# Exploring a nanobody interface with ribosomal protein uS10

The starting design is a 121-residue nanobody (VHH) set against the bacterial small ribosomal subunit protein uS10. Its CDR2 loop rests mainly on a target helix, while CDR3 runs alongside the target's C-terminal strand.

Target sequence: MSQKIRIKLKSYDHNLVDRTAEKIVKTVKPTGAVVSGPIPLPTHKKHFTVLKSPHVNKKAREQFELSSFKRLLDIFCATNANKTVDALMKLELPSGVEVEIKV

Starting nanobody: QVQLVESGGGLVQAGDSLRLSCAASGLTFSRSTMGWFRQAPGREREFVASITFTDTPQYGTDSVKGRFAISRDNAKNTMYLQMNSLKPEDTAVYYCAASTDLLLHKRADYWGQGTQVTVSS

Predicted complex (target, then binder):
């Protein structure tokens, strides 16, 4: 029976999320698994308005945009998920990336 | 409906051993990551150990890693925690947890009621 592992990555840093996705692919492919993705998922954006100065009468408000970048990876293990799972569990991932690994 | 039922807790002396069991129902045990958390009075719940569906264990701290051993029996839908060389600091309520995520310490979907372990000096 084949086994599918789905990995979702989320970060506020798009470079970090993409490097993390690449690291996962490089770690998993040698175990014999087939990898689909990384696929970008819709970016979640939040907007904030912050006063820039106590002299707000002269300065307009400053707006910030906080984007949450998401990537999806599907990993297909035909006959031997053990090696793939072991490799994923040993992998050190940066703290700035939220990782979800569903089986 | 998922049920996780812990057993095997109790009062023991420092240096003793104890084996906790967690019987699971209502989930696909063979595809779940199972694990243990503990909570001492006045402290935050902490991760103790987990074991993936591929029998890969993880442990929360180095002091646990050398003394505790997690295992599972898929035929009995039961997970175990063998606790050796118990210390008074191991005193806590131990909770069984389960997830479909391999990273149980980050995302536990189901929880048991807990079993008390008390280690006296």
């Amino acid at each position: 029976m084949s086994q599918k592992i789905r990995i979702k990555l989320k970060s506020y840093d798009h470079n970090l999320v993409d490097r993390t996705a690449e690291k996962i692919v490089k770690t998993v492919k040698p175990t014999g698994a087939v990898v689909s993705g990384p696929i970008p998922l819709p970016t979640h954006k939040k907007h904030f308005t912050v006063l820039k100065s106590p002299h707000v009468n002269k300065k307009a408000r400053e707006q910030f945009e906080l984007s949450s970048f998401k990537r999806l990876l599907d990993i297909f293990c035909a006959t031997n998920a053990n090696k793939t799972v072991d490799a994923l569990m040993k992998l050190e991932l940066p703290s700035g990336v939220e990782v979800e690994i569903k089986v | 409906q998922v049920q996780l039922v812990e057993s095997g807790g109790g009062l023991v002396q420092a240096g003793d051993s104890l084996r906790l069991s967690c019987a699971a129902s209502g989930l696909t045990f063979s595809r779940s990551t199972m694990g243990w958390f503990r909570q001492a009075p006045g402290r935050e719940r902490e991760f103790v150990a987990s074991i993936t569906f591929t029998d890969t264990p993880q442990y929360g701290t180095d002091s646990v890693k050398g003394r505790f051993a997690i295992s599972r029996d898929n035929a009995k839908n039961t997970m175990y925690l063998q606790m050796n060389s118990l210390k008074p600091e191991d005193t806590a309520v131990y909770y069984c947890a389960a997830s479909t995520d391999l990273l149980l310490h980050k995302r536990a979907d189901y929880w048991g009621q807990g079993t008390q372990v008390t280690v006296s000096s």

Numbering is sequential along each chain and follows no antibody scheme. In CDR2, the binder's T52, F53, T54, T56 and Q58 together cover the target's N82, V85, D86 and M89. In CDR3, the binder's L102 pairs its backbone with target I101, L103 lies against target M89, V99 and I101, and R107 forms a salt bridge with target E100.

Every structure here, and every gain, loss or lack of change, is a computational estimate and not a measurement. Each step makes a swap in the working design, the best so far, and is judged against it.

## 1. T52I

What happens when the binder's T52, in CDR2, becomes isoleucine? The variant is expected to be a much weaker binder, and the swap is dropped. Threonine sits against the target's V85 and M89, whereas isoleucine yields no reliable model of the complex. Those greasy neighbors might seem to suit it, but its extra bulk or missing hydroxyl may matter more.

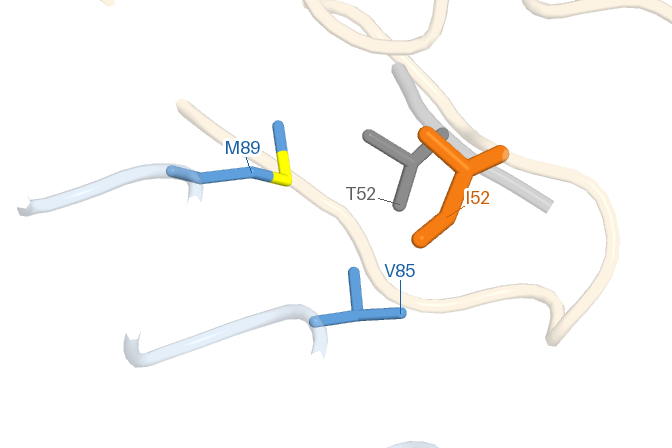
T52I beside target V85 and M89, with the old side chain gray, the new one orange and target residues blue. The close-ups each come from a single predicted structure, whose polar contacts are dashed; a bond that most other predictions lack is treated as absent in the text.

## 2. K106I

How does the design fare with isoleucine for K106 in CDR3? A far weaker binder is expected, so lysine stays. It only grazes the target's V99, yet the variant cannot be placed with confidence. So light a contact does not explain the loss; perhaps lysine helps shape the loop.

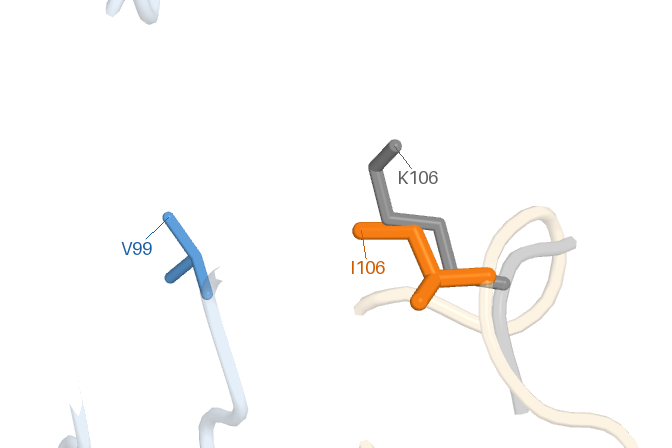
K106I near target V99.

## 3. L103F

What does phenylalanine do in place of the binder's L103? It is expected to make a much weaker binder and is set aside. Leucine nestles among the target's M89, V99 and I101, and no dependable pose emerges with the ring. This hydrophobic patch may lack room for a broad, rigid side chain.

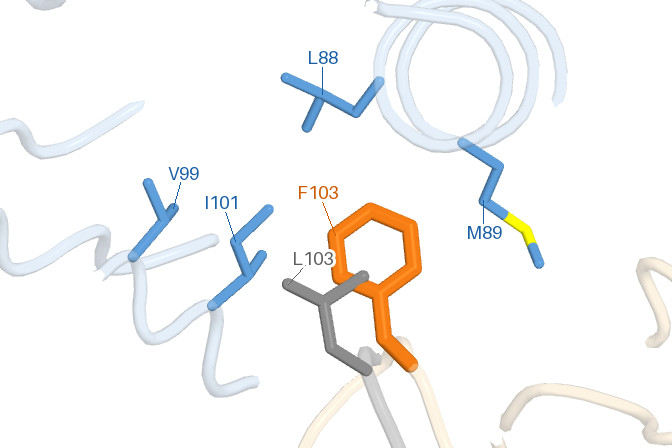
L103F with target L88, M89, V99 and I101.

## 4. R107Y

What follows when R107, in CDR3, becomes tyrosine? The result is expected to be a stronger binder and becomes the working design. Arginine pairs with the target's E100 but also lies near the like-charged target K102. Tyrosine gives up the salt bridge, rests against target V99 and E100, and hydrogen-bonds to the V99 backbone. That fit, with the repulsion removed, seems to outweigh the lost charge pair.

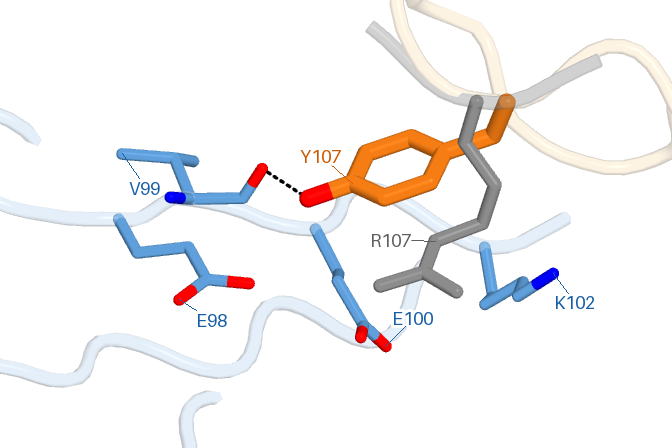
R107Y with target E98, V99, E100 and K102.

## 5. D101E

How does lengthening the binder's D101 to glutamate play out? The expectation is a much weaker binder, so aspartate remains. Either acid sits near the like-charged target E100 and hydrogen-bonds to the backbone of target I101. Glutamate adds a salt bridge to target K102 but stops packing against I101. Elsewhere, the binder's Q58 loses its hydrogen bond to the target M89 backbone, and the binder's L102 loses touch with M89. The longer chain may nudge the nanobody out of position.

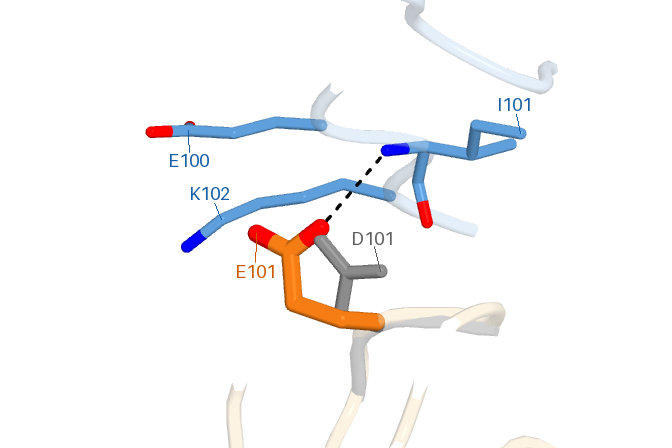
D101E with target E100, I101 and K102.

## 6. Y107L

What if the binder's Y107 becomes leucine? This version is expected to be a far weaker binder, and tyrosine is retained. The model finds no convincing arrangement for it. Leucine's side chain cannot reproduce tyrosine's hydrogen bond to the target V99 backbone and offers no flat ring to lay over V99 and E100, which suggests that hydrophobicity alone is insufficient here.

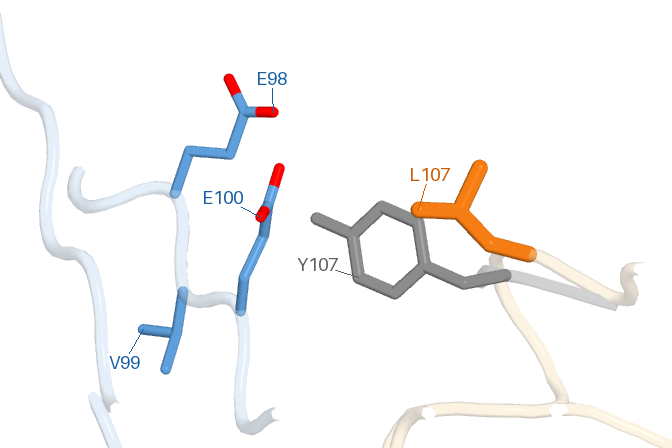
Y107L, laid onto the earlier design's pose, with target E98, V99 and E100.

## 7. D101M

Where does methionine in place of the binder's D101 lead? It gives what is expected to be a much weaker binder, and is discarded. The swap removes the negative charge near target E100, but leaves no trustworthy pose. Since glutamate also fares badly, aspartate's short reach may be what suits its place beside target I101 and K102.

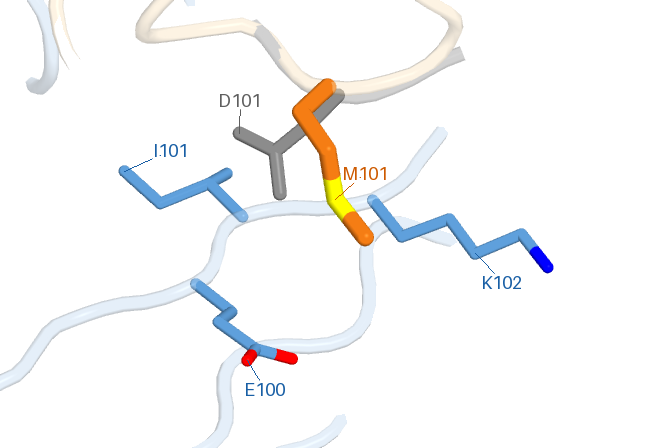
D101M with target E100, I101 and K102.

## 8. T56Y

What comes of changing T56, in CDR2, to tyrosine? A stronger binder is expected, and the swap joins R107Y in the working design. At this stage threonine touches only the target's M89, while tyrosine spreads across D86, M89 and K90. The binder's T54 loses contact with target A81, and its Q58 loses the hydrogen bond to the M89 backbone. Wider coverage of the helix apparently more than compensates.

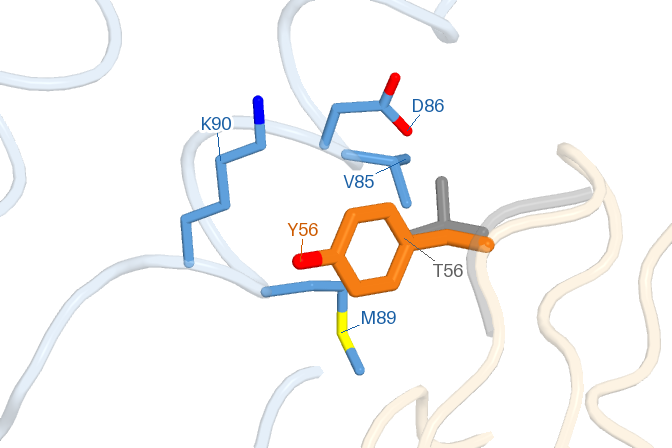
T56Y with target V85, D86, M89 and K90.

## 9. Y56F

What is the effect of turning the binder's Y56 into phenylalanine? The variant is expected to be about as strong a binder, so the working design keeps tyrosine. Phenylalanine covers the same target residues, D86, M89 and K90. This points to the ring as the useful part, with little coming from the hydroxyl.

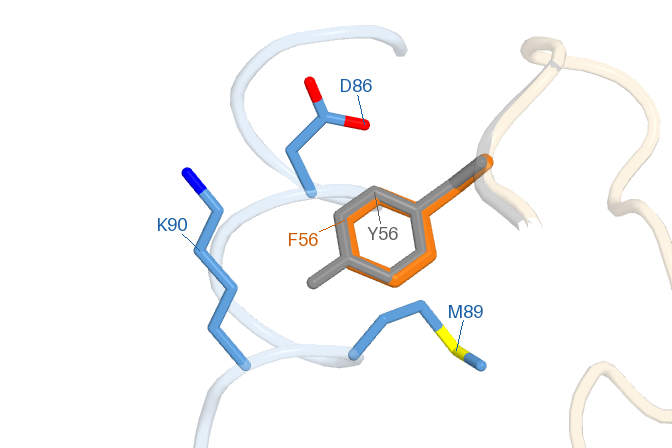
Y56F with target D86, M89 and K90.

## 10. L102W

How does tryptophan serve in place of L102 in CDR3? The design is expected to be a far weaker binder, and leucine stays. Leucine bridges helix and strand, touching target V85, M89, I101 and V103 while pairing backbones with I101. The tryptophan variant has no credible pose, plausibly because its side chain overfills that space.

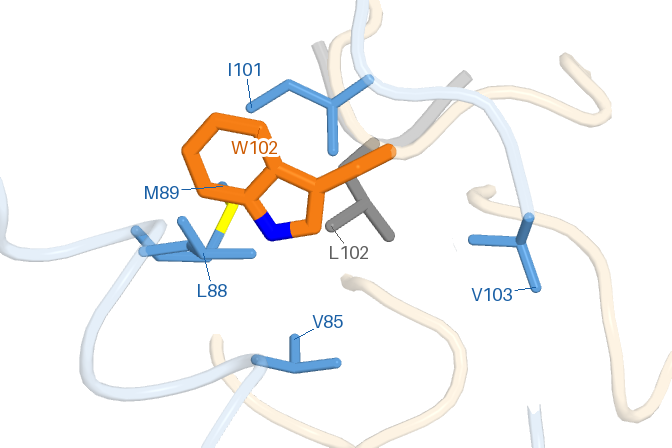
L102W, laid onto the earlier design's pose, with target V85, L88, M89, I101 and V103.

## 11. L103R

What happens with arginine for the binder's L103? A weaker binder is expected, so the swap is not kept. Arginine hydrogen-bonds to the target V99 backbone and still touches I101, but loses leucine's packing against M89 and V99. The binder's D101 also no longer lies close to target E100. Neither that relief nor the new bond seems to replace a compact, nonpolar fit.

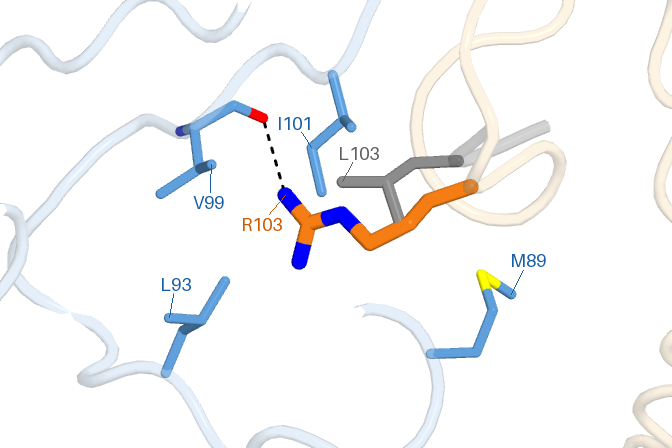
L103R with target M89, L93, V99 and I101.

## 12. Y56L

What does leucine bring in place of the binder's Y56? It is expected to make a weaker binder, and tyrosine carries on. Leucine retains contact with target D86 and M89 and picks up V85, but falls short of K90. The loss comes even though the binder's T54 and D101 gain contacts with target A81 and K102, respectively. Alongside threonine and phenylalanine, this suggests the position favors a ring that reaches K90.

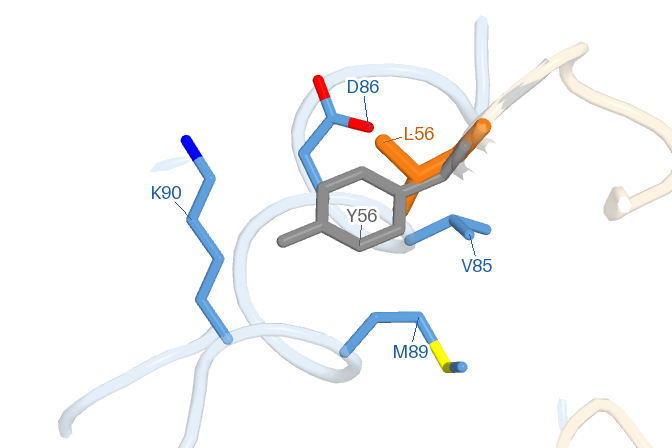
Y56L with target V85, D86, M89 and K90.

## 13. T100Y

What results when the binder's T100, in CDR3, becomes tyrosine? This design is expected to be a stronger binder, and the swap is carried forward with R107Y and T56Y. Old and new residues make the same backbone-to-backbone hydrogen bond with target V103. The changes lie elsewhere: the binder's R31, in CDR1, now hydrogen-bonds to the V103 backbone, and its D101 leans on target K102. The ring may act indirectly by settling the loops.

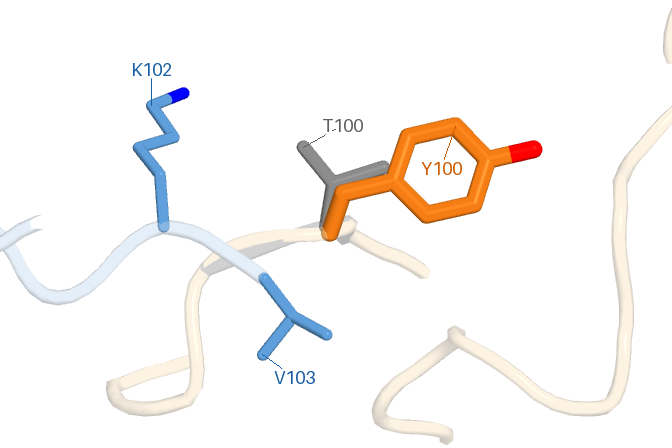
T100Y with target K102 and V103.

## 14. L102F

How does phenylalanine compare with the binder's L102? The variant is expected to be a much weaker binder and is dropped. It keeps all of leucine's contacts, including the backbone pairing with target I101, and also reaches target I5. The contacts do not account for the loss, though crowding would fit the tryptophan result too.

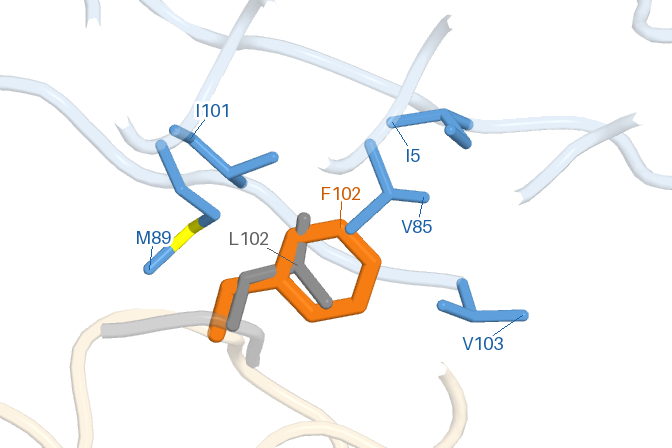
L102F with target I5, V85, M89, I101 and V103.

## 15. F53S

What if F53, in CDR2, becomes serine? A far weaker binder is expected, so phenylalanine remains. Its ring spans the target's Q3, A81, V85 and V103, and without it the complex cannot be modelled with confidence. Small, polar serine probably leaves this largely nonpolar surface uncovered.

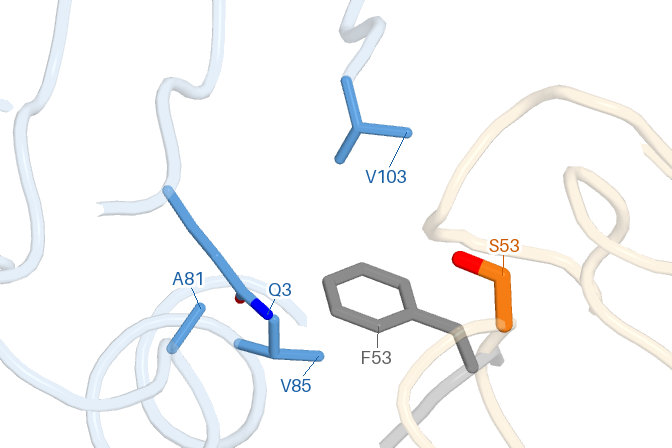
F53S with target Q3, A81, V85 and V103.

## 16. L102V

Where does valine in place of the binder's L102 leave the design? It is expected to be a weaker binder, and leucine is kept. Valine preserves the backbone pairing with target I101 and contact with M89 and I101, but no longer reaches V85 or V103. The binder's F53 also loses touch with target Q3. Valine appears to underfill a space that the aromatic residues may overfill.

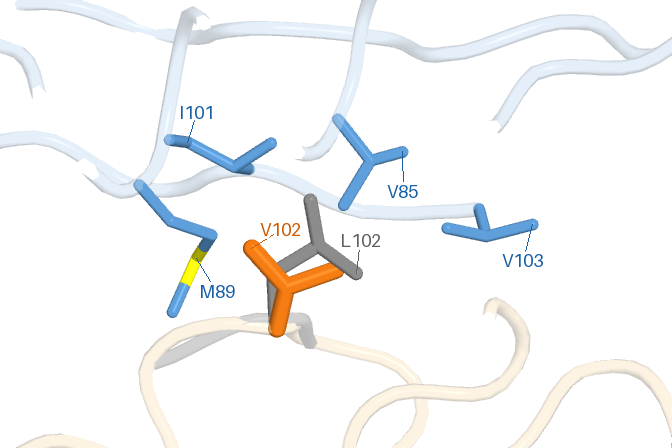
L102V with target V85, M89, I101 and V103.

## The resulting design

The best design overall carries T56Y/T100Y/R107Y. It is expected to be a much stronger binder than the starting nanobody, and its interface is modelled with confidence.

Final nanobody: QVQLVESGGGLVQAGDSLRLSCAASGLTFSRSTMGWFRQAPGREREFVASITFTDYPQYGTDSVKGRFAISRDNAKNTMYLQMNSLKPEDTAVYYCAASYDLLLHKYADYWGQGTQVTVSS

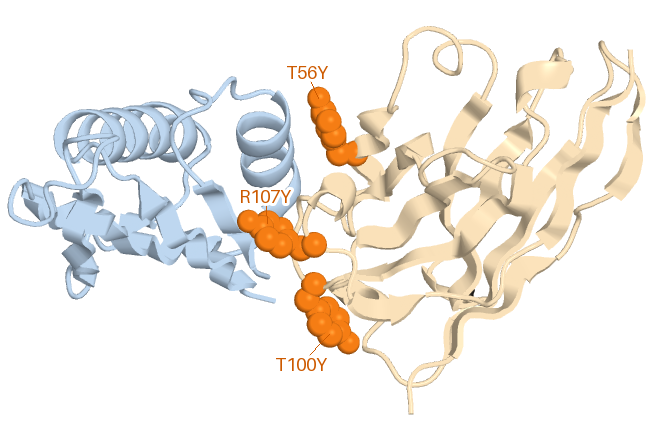
The whole final complex, with the target pale blue, the binder pale orange and the side chains that differ from the start as orange spheres.

## What this target wants

The predictions favor a binder that covers the hydrophobic surface formed by target V85, M89, V99, I101 and V103 while hydrogen-bonding to the strand's backbone. At its center, they prefer leucine at binder positions 102 and 103. Around it, they favor aromatic rings: phenylalanine at 53, tyrosine or phenylalanine at 56, and tyrosine at 107. Tyrosine is also favored at 100, apparently for indirect reasons. The binder's compact T52 and D101 are best retained, as is K106, although its role is unclear.

The predictions argue against rings at binder positions 102 and 103, valine at 102, arginine at 103, serine at 53, longer side chains at 101, and leucine at 56 or 107. On this surface, a close fit appears to count for more than an added salt bridge or an extra contact.